# A nanobody against a heme-degrading domain-containing protein from Paenibacillus

The site on this Paenibacillus protein posed a problem of mixed chemistry. Its largely helical surface set acidic and amide side chains, which are costly to strip of water, beside leucines and aromatic rings, which favor burial. A nanobody had to accommodate both. All structures and changes in binding described here were computed, and none was measured.

Target: MKDDQMLLDSLLQEEEDLQFSQFTHNTAVLIGMKIVEKALKDNSPMVISIQKNGQQLFYSKLDGATMDNDLWIKRKNKVVEHFNHSSYYMNVLFKTTQTTIESYFLDRKDFGVEPGAFPIIVKDVGIIGTITVSGVPGEGEDHKIITAVLKEMLQ

Starting nanobody: QVQLQESGGGLVQAGGSLRLSCAASGRTKFIKGMGWFRQAPGTEREFVAAISRSDGSTYYADSVKGRFTISIDKAKNTVYLQMNSLKPEDTAVYYCAASHHDFYENLWVYWGQGTQVTVSS

This is the structural model for those sequences.
């Protein structure tokens, strides 16, 4: 529980720190290319999706990715769109508070509360889209590959 | 991480008053809601009162409305529960709680260790 509380705090801090002054279509492509590059270097399976205001701006599938990963992209996106936090933050929050997706009268078939979707946050505007990864092996690794790239670009 | 430390519990006769305090320390930047819960032996923990750090709005369980008042000192990161007209059924361990969300979302993350309140006839 203490480790989860520290993780919740750090995940909120990431959302505060990793915000854009502006976000264009080319910004999405550059982020997507950097994430793909990291996954290829590690020989990792992965699907990545970047959406802005409902528009698909980047989508790529690496070897080892399956159609199930495509479904997870959609399910993770819906968590960010609904709750306005990363799906990792929501995952840990629900575990810590013993909350379920069903307690919000939502269906877990449509809402996958698992790490790997991060909100695109524009300063003084709010959330305008998502960066979402599925298929990277390891606990929270779908999320970490996103935030590692964002830290490199924004800090 | 946030640590919550309750104080002010004790023994009081029915009809009396007590004031509980809960000091929050550590990284309180993301705390939006604070409140009080209580648990008597053999029962489930129940909500008592809550307050928003952002706008000061409050909410009370029906069983304590009109008798208990929650307040906050933002400078000290301390929330208070003024308990008046105490009844034996108010006897419980009182827990301070805090959330990264407003209290109406009912997503309580941080908990104190509790302070005993005993109301005798």
């Amino acid at each position: 529980m203490k480790d989860d509380q520290m993780l919740l705090d750090s995940l909120l801090q990431e959302e505060e720190d990793l915000q854009f002054s502006q976000f264009t279509h080319n910004t999405a492509v550059l982020i997507g290319m950097k994430i793909v590059e990291k996954a290829l270097k590690d020989n990792s399976p992965m699907v990545i999706s970047i959406q802005k205001n409902g528009q698909q701006l980047f989508y790529s599938k690496l070897d080892g990715a399956t159609m199930d990963n495509d479904l997870w992209i959609k399910r993770k996106n819906k968590v960010v769109e609904h709750f306005n936090h990363s799906s990792y933050y929501m995952n840990v929050l629900f575990k810590t508070t013993q909350t379920t997706i069903e307690s919000y009268f939502l269906d877990r078939k449509d809402f996958g509360v698992e790490p790997g979707a991060f909100p695109i946050i524009v300063k003084d505007v709010g959330i305008i889209g998502t960066i979402t990864v599925s298929g990277v092996p390891g606990e929270g690794e779908d999320h970490k590959i996103i935030t590692a790239v964002l830290k490199e670009m924004l800090q | 991480q946030v640590q919550l430390q309750e104080s002010g519990g004790g023994l009081v006769q029915a009809g009396g008053s007590l004031r509980l305090s809960c000091a929050a320390s550590g990284r309180t930047k993301f705390i939006k809601g604070m409140g009080w819960f209580r648990q008597a032996p053999g029962t489930e923990r129940e909500f008592v009162a809550a307050i928003s750090r952002s706008d000061g709005s409050t909410y009370y369980a029906d069983s304590v409305k009109g008798r208990f008042t929650i307040s906050i000192d933002k400078a000290k990161n301390t929330v208070y529960l003024q308990m008046n007209s105490l009844k034996p059924e108010d006897t419980a361990v009182y827990y301070c709680a805090a959330s990264h969300h407003d209290f109406y979302e009912n997503l309580w993350v941080y908990w104190g260790q509790g302070t005993q309140v005993t109301v005798s006839s």

Residues are numbered sequentially along each chain, without an antibody scheme. Initially, the binder's CDR1 loop met the target's Asp9, Leu12, Gln13 and Glu16, while CDR3 reached from target Gln5 and Leu8 to the stretch between Tyr89 and Thr99. Each variant was built on the best design so far, called the reference, and compared with it.

## Phe103→Trp and Trp108→Phe

When Phe103→Trp and Trp108→Phe were introduced into CDR3, the predicted verdict for binding was improvement. Phe103 had made no lasting contact, whereas the larger tryptophan reached target Phe83. Position 108 only grazed target Thr97 with either ring. Elsewhere, binder Lys29 gained a hydrogen bond to target Gln13, and binder His101 settled against target Tyr89. The added aromatic contact plausibly helped, although neither mutation was tested alone. Both were carried forward.

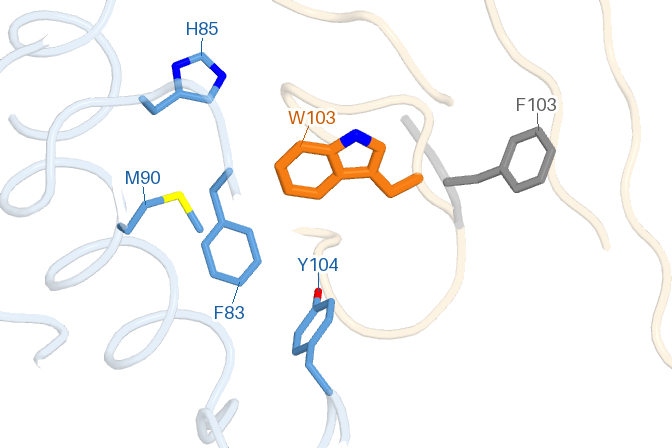
Phe103→Trp near target Phe83, His85 and Met90, with the old binder laid onto the new pose (old side chain gray, new orange, target residues blue). Only one of the repeated predictions is pictured each time, with dashes for its possible hydrogen bonds; the discussion ignores those that don't recur across predictions.

## Phe30→His

With Phe30→His in CDR1, predicted binding suffered. Phenylalanine had lain against the target's Asp9, Leu12 and Gln13. Histidine kept the Leu12 contact and hydrogen-bonded to Asp9 and Glu16, but these bonds apparently did not repay the loss of a nonpolar ring.

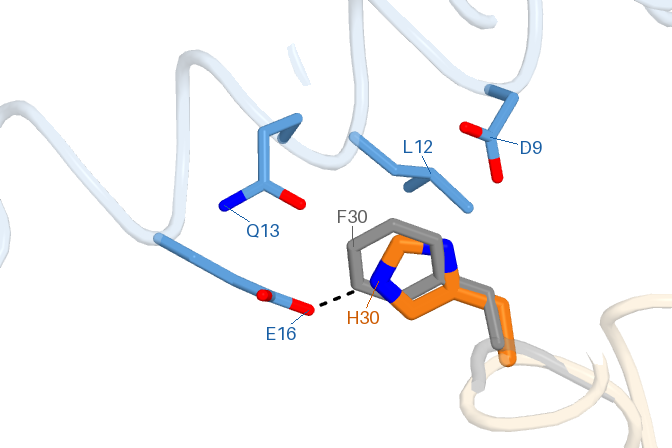
Phe30→His with target Asp9, Leu12, Gln13 and Glu16.

## His101→Trp and Leu107→Ala

In the modelled complex, the variant with His101→Trp and Leu107→Ala bound far less favorably than the reference. His101 had touched target His85 and hydrogen-bonded to Tyr89, while Leu107 had covered target Leu93. The variant could not be placed reliably, so crowding at 101 and lost nonpolar surface at 107 both remained possible causes.

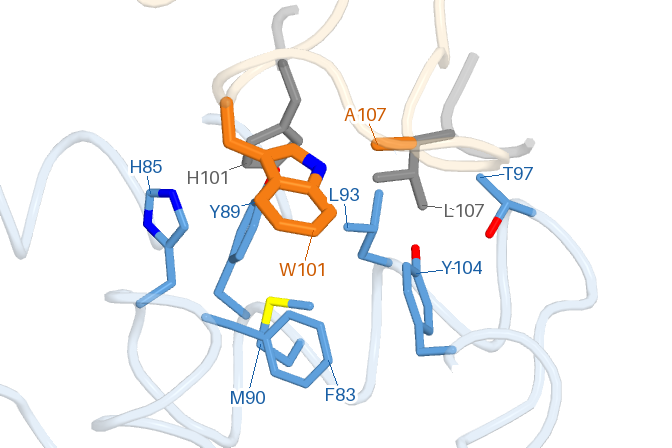
His101→Trp and Leu107→Ala near target His85, Tyr89 and Leu93.

## Phe30→Val and Leu107→Met

Carrying Phe30→Val and Leu107→Met, the binder formed a predicted interaction much weaker than that of the reference, with no dependable pose. Both replacements were nonpolar, but they reshaped the side chains facing target Leu12 and Leu93, suggesting that hydrophobicity alone was insufficient at one or both positions.

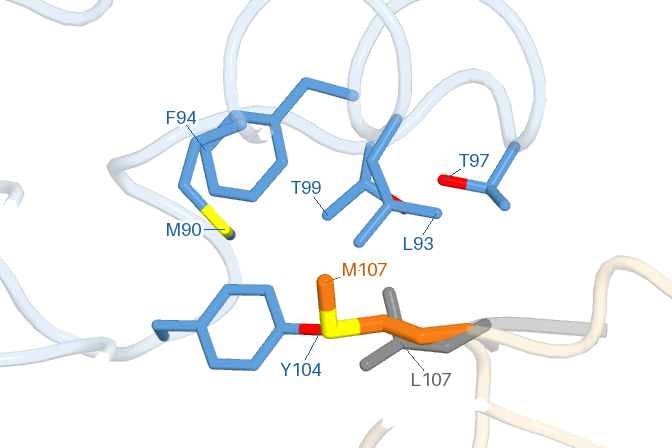
Leu107→Met near target Leu93, Thr97 and Thr99.

## Trp103→Ile and Leu107→Tyr

In this binder, Trp103→Ile and Leu107→Tyr sharply reduced predicted binding and left the pose uncertain. Isoleucine may have been too short to reach target Phe83, or tyrosine too bulky beside target Leu93.

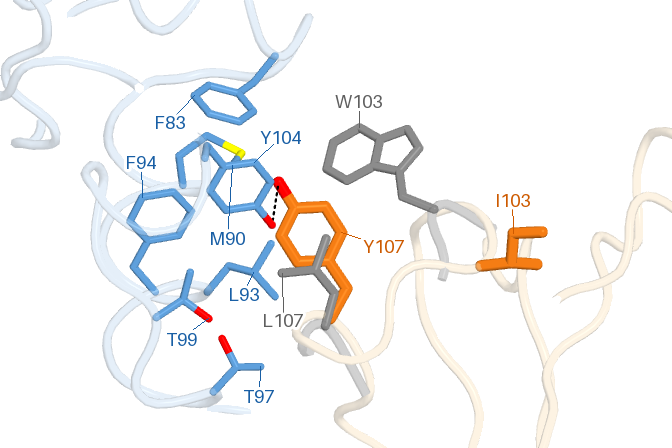
Trp103→Ile and Leu107→Tyr near target Phe83, Met90 and Leu93.

## Lys29→Arg

The predicted effect of Lys29→Arg was to weaken binding. Arginine preserved the salt bridge to target Glu16 but lost the hydrogen bond to Gln13, and binder Arg27 no longer rested against target Asp9. The broader guanidinium group probably fitted less well despite its identical charge.

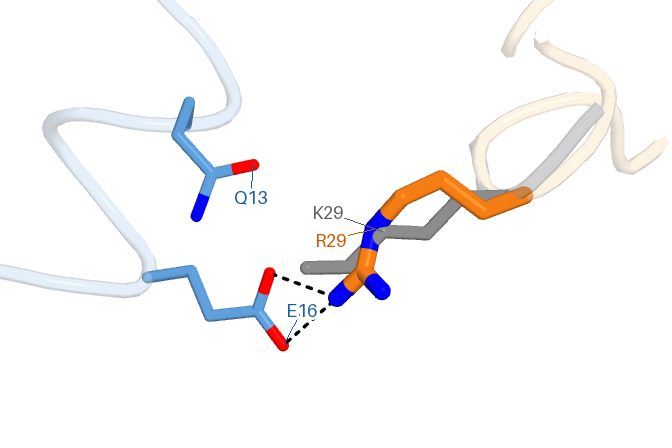
Lys29→Arg with target Gln13 and Glu16.

## Phe108→Val

When Phe108→Val was introduced, the predicted verdict was severe impairment. Both residues merely brushed target Thr97, so direct contacts did not explain the result. Binder Lys29 also lost its hydrogen bond to target Gln13, hinting that the ring had supported the arrangement of the loops.

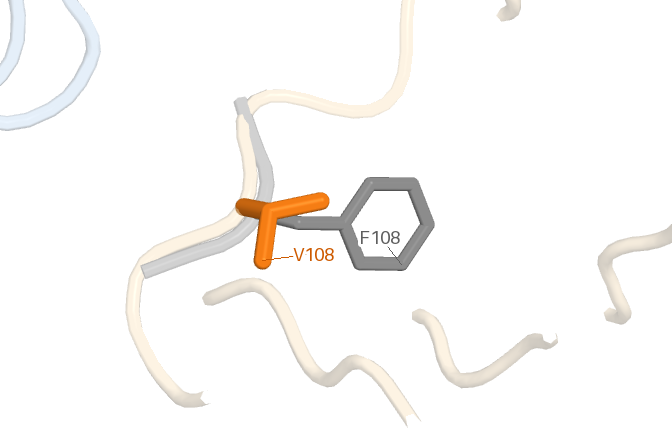
Phe108→Val, with no target residue close enough to be drawn.

## Glu105→Gly and Val109→Ile

With Glu105→Gly and Val109→Ile in CDR3, computed binding improved. Position 105 made no persistent contact before or after. Isoleucine kept valine's backbone hydrogen bond to target Gln5 and its contact with Leu8, while trading packing against Gln5 for Thr96. Its extra carbon may have filled space, or glycine may have eased the loop's turn. Both mutations entered the reference.

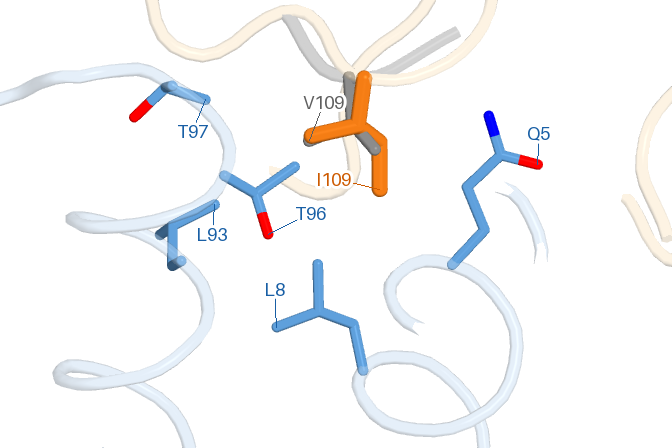
Val109→Ile among target Gln5, Leu8 and Thr96.

## Arg27→His and Tyr110→Ser

In the model, the variant with Arg27→His and Tyr110→Ser bound far less favorably and had no trustworthy pose. Arg27 had formed a salt bridge with target Asp9 and a hydrogen bond with Gln13, a role ill suited to a shorter, mostly neutral histidine. Serine also removed the ring lying against target Gln5.

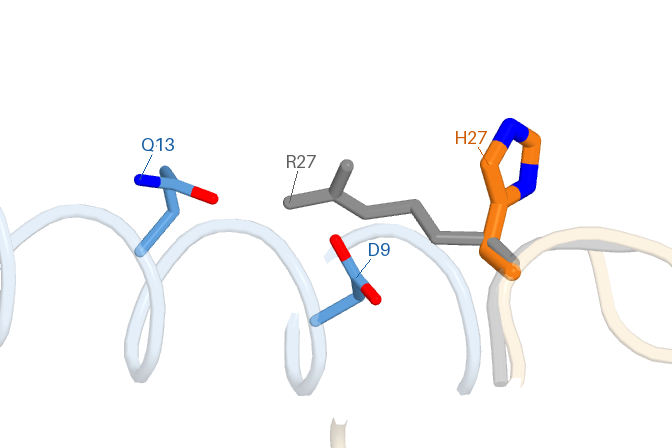
Arg27→His with target Asp9 and Gln13, the variant laid onto the earlier design's pose.

## Arg27→Gly and His101→Tyr

Carrying Arg27→Gly and His101→Tyr, the binder was predicted to interact much more weakly, and its placement was unresolved. Glycine removed the charge paired with target Asp9, while tyrosine enlarged the ring beside target His85 and Tyr89. Either could have been responsible.

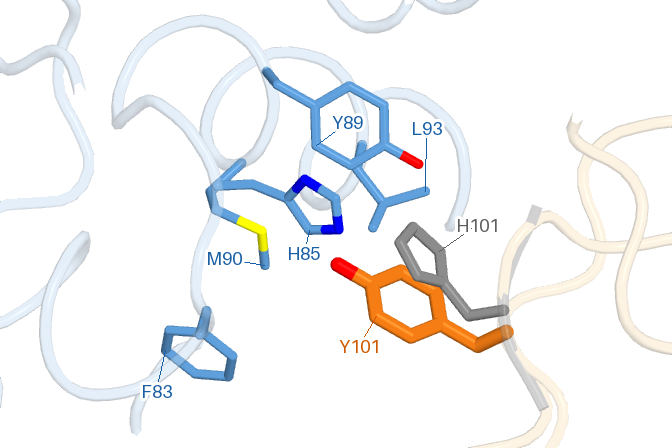
His101→Tyr near target Phe83, His85 and Tyr89.

## Phe30→His on the updated reference

In this binder, Phe30→His reduced predicted binding, as it had before. Histidine again hydrogen-bonded to target Asp9 and Glu16, and now lay against Leu12, Gln13 and Glu16. Such bonds largely replace bonds to water, which may explain why they brought no net gain.

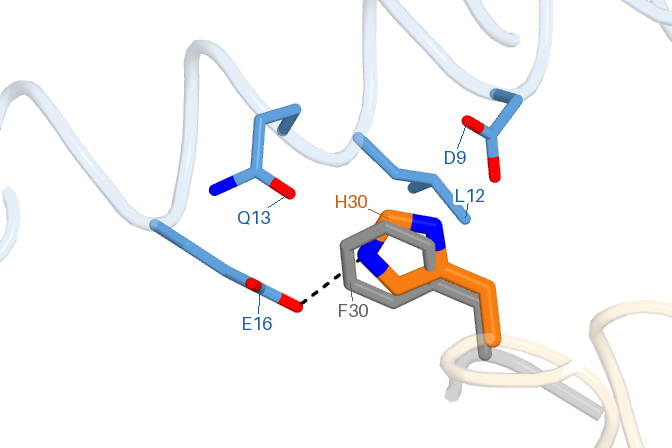
Phe30→His beside target Asp9, Leu12, Gln13 and Glu16.

## Phe30→Met and Tyr110→Ser

The computed effect of Phe30→Met and Tyr110→Ser was a large loss of binding, with no credible pose. Together they removed the flat rings covering target Leu12 and Gln5, and their contributions could not be separated.

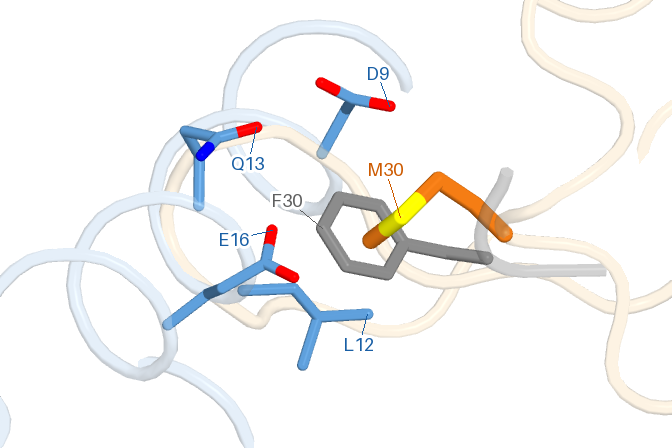
Phe30→Met near target Leu12 and Gln13, the variant laid onto the earlier design's pose.

## Phe30→Ile

When Phe30→Ile was introduced, the predicted verdict was severe impairment, and the binder could not be positioned with confidence. This single mutation suggested that a branched aliphatic group could not replace a flat ring across the target's Asp9, Leu12 and Gln13. Even polar histidine had preserved a pose.

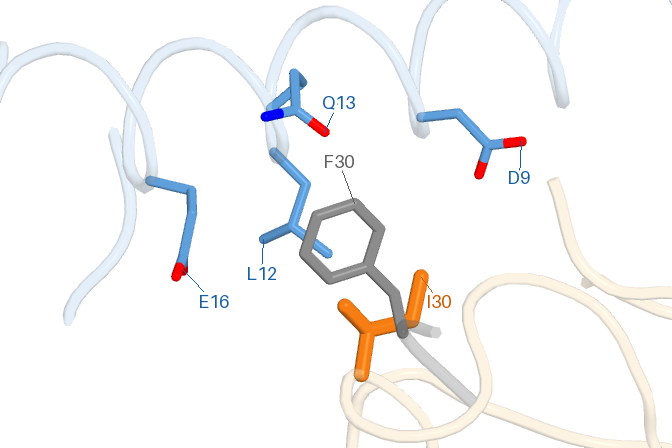
Phe30→Ile with target Asp9, Leu12 and Gln13.

## Phe108→Leu and Tyr110→Phe

With Phe108→Leu and Tyr110→Phe, predicted binding suffered greatly and the pose became unreliable. The earlier contacts, marginal with target Thr97 and nonbonded packing with Gln5, offered little explanation. Losing the ring at 108 echoed the valine variant, but the missing hydroxyl at 110 could also have mattered.

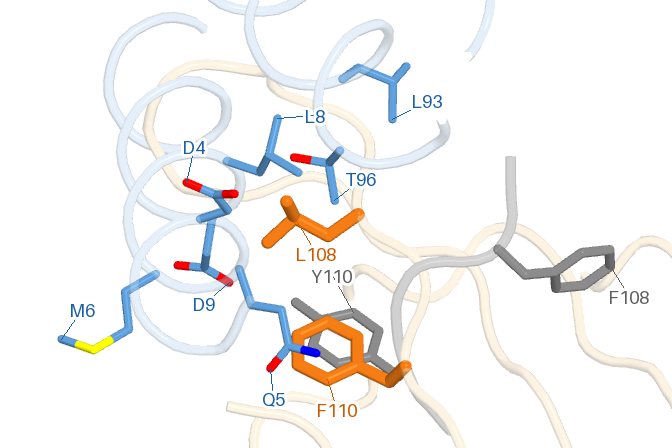
Phe108→Leu and Tyr110→Phe near target Gln5, Leu8 and Thr96, the variant laid onto the earlier design's pose.

## Gly33→Leu

In the modelled complex, the Gly33→Leu variant bound more favorably than the reference. Neither residue at this CDR1 position made sustained contact with the target, leaving the gain unexplained by direct interactions. Leucine may have steadied the loops from within. It was retained.

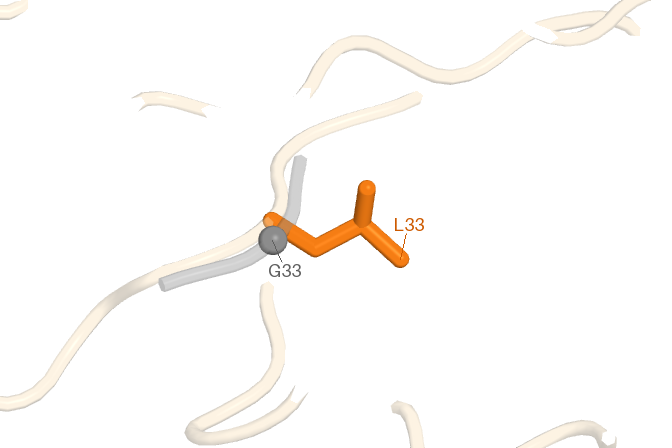
Gly33→Leu, with no target residue near enough to be drawn.

## Phe30→His and Trp103→Phe

Carrying Phe30→His and Trp103→Phe, the binder formed a far weaker predicted interaction. Histidine again bonded to target Asp9 and Glu16. Trp103 had by now spanned target Phe83, His85 and Met90, and phenylalanine held none of these contacts. Binder Tyr104 gained a hydrogen bond to the backbone of target Phe83 and packing against that residue and the target's own Tyr104, without offsetting the loss. Histidine alone had cost less in earlier references, suggesting that the tryptophan mattered too.

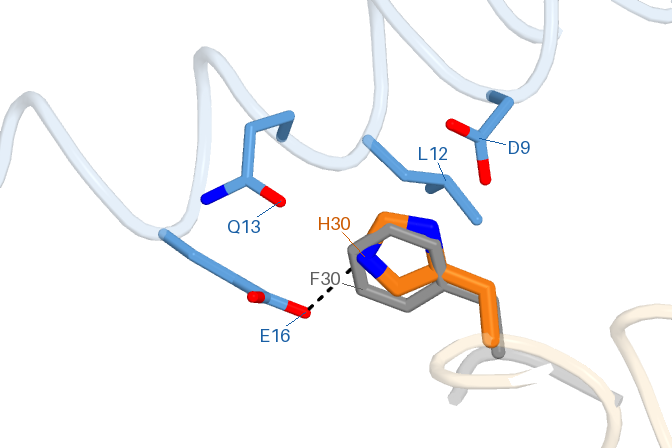
Phe30→His against target Asp9, Leu12, Gln13 and Glu16.

## The resulting design

The best design combined Gly33→Leu, Phe103→Trp, Glu105→Gly, Trp108→Phe and Val109→Ile. It was predicted to bind far better than the starting nanobody, through a confidently modelled interface.

Final nanobody: QVQLQESGGGLVQAGGSLRLSCAASGRTKFIKLMGWFRQAPGTEREFVAAISRSDGSTYYADSVKGRFTISIDKAKNTVYLQMNSLKPEDTAVYYCAASHHDWYGNLFIYWGQGTQVTVSS

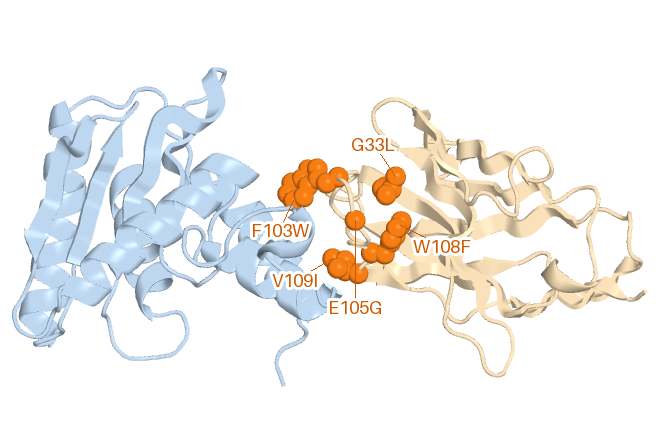
The final complex, with the target pale blue, the binder pale orange and side chains differing from the start as orange spheres.

## What the target wanted

In CDR1, the predictions favored positive charges facing the target's Asp9 and Glu16, supplied by Arg27 and Lys29, with Phe30 as a flat nonpolar cover for target Leu12. In CDR3, they favored a large aromatic residue at 103 against target Phe83, His85 and Met90. Binder His100 and His101 hydrogen-bonded to target Tyr89, aliphatic Leu107 and Ile109 covered target Leu93 and Leu8, and Tyr110 lay against target Gln5. Phe108 and Leu33 seemed to help indirectly.

The clearest mutations to avoid were histidine or isoleucine at 30, arginine at 29 and valine at 108. Replacing Arg27, His101, Trp103, Leu107 or Tyr110 also fared poorly in the predictions, but only in paired mutations, which left their individual importance less certain.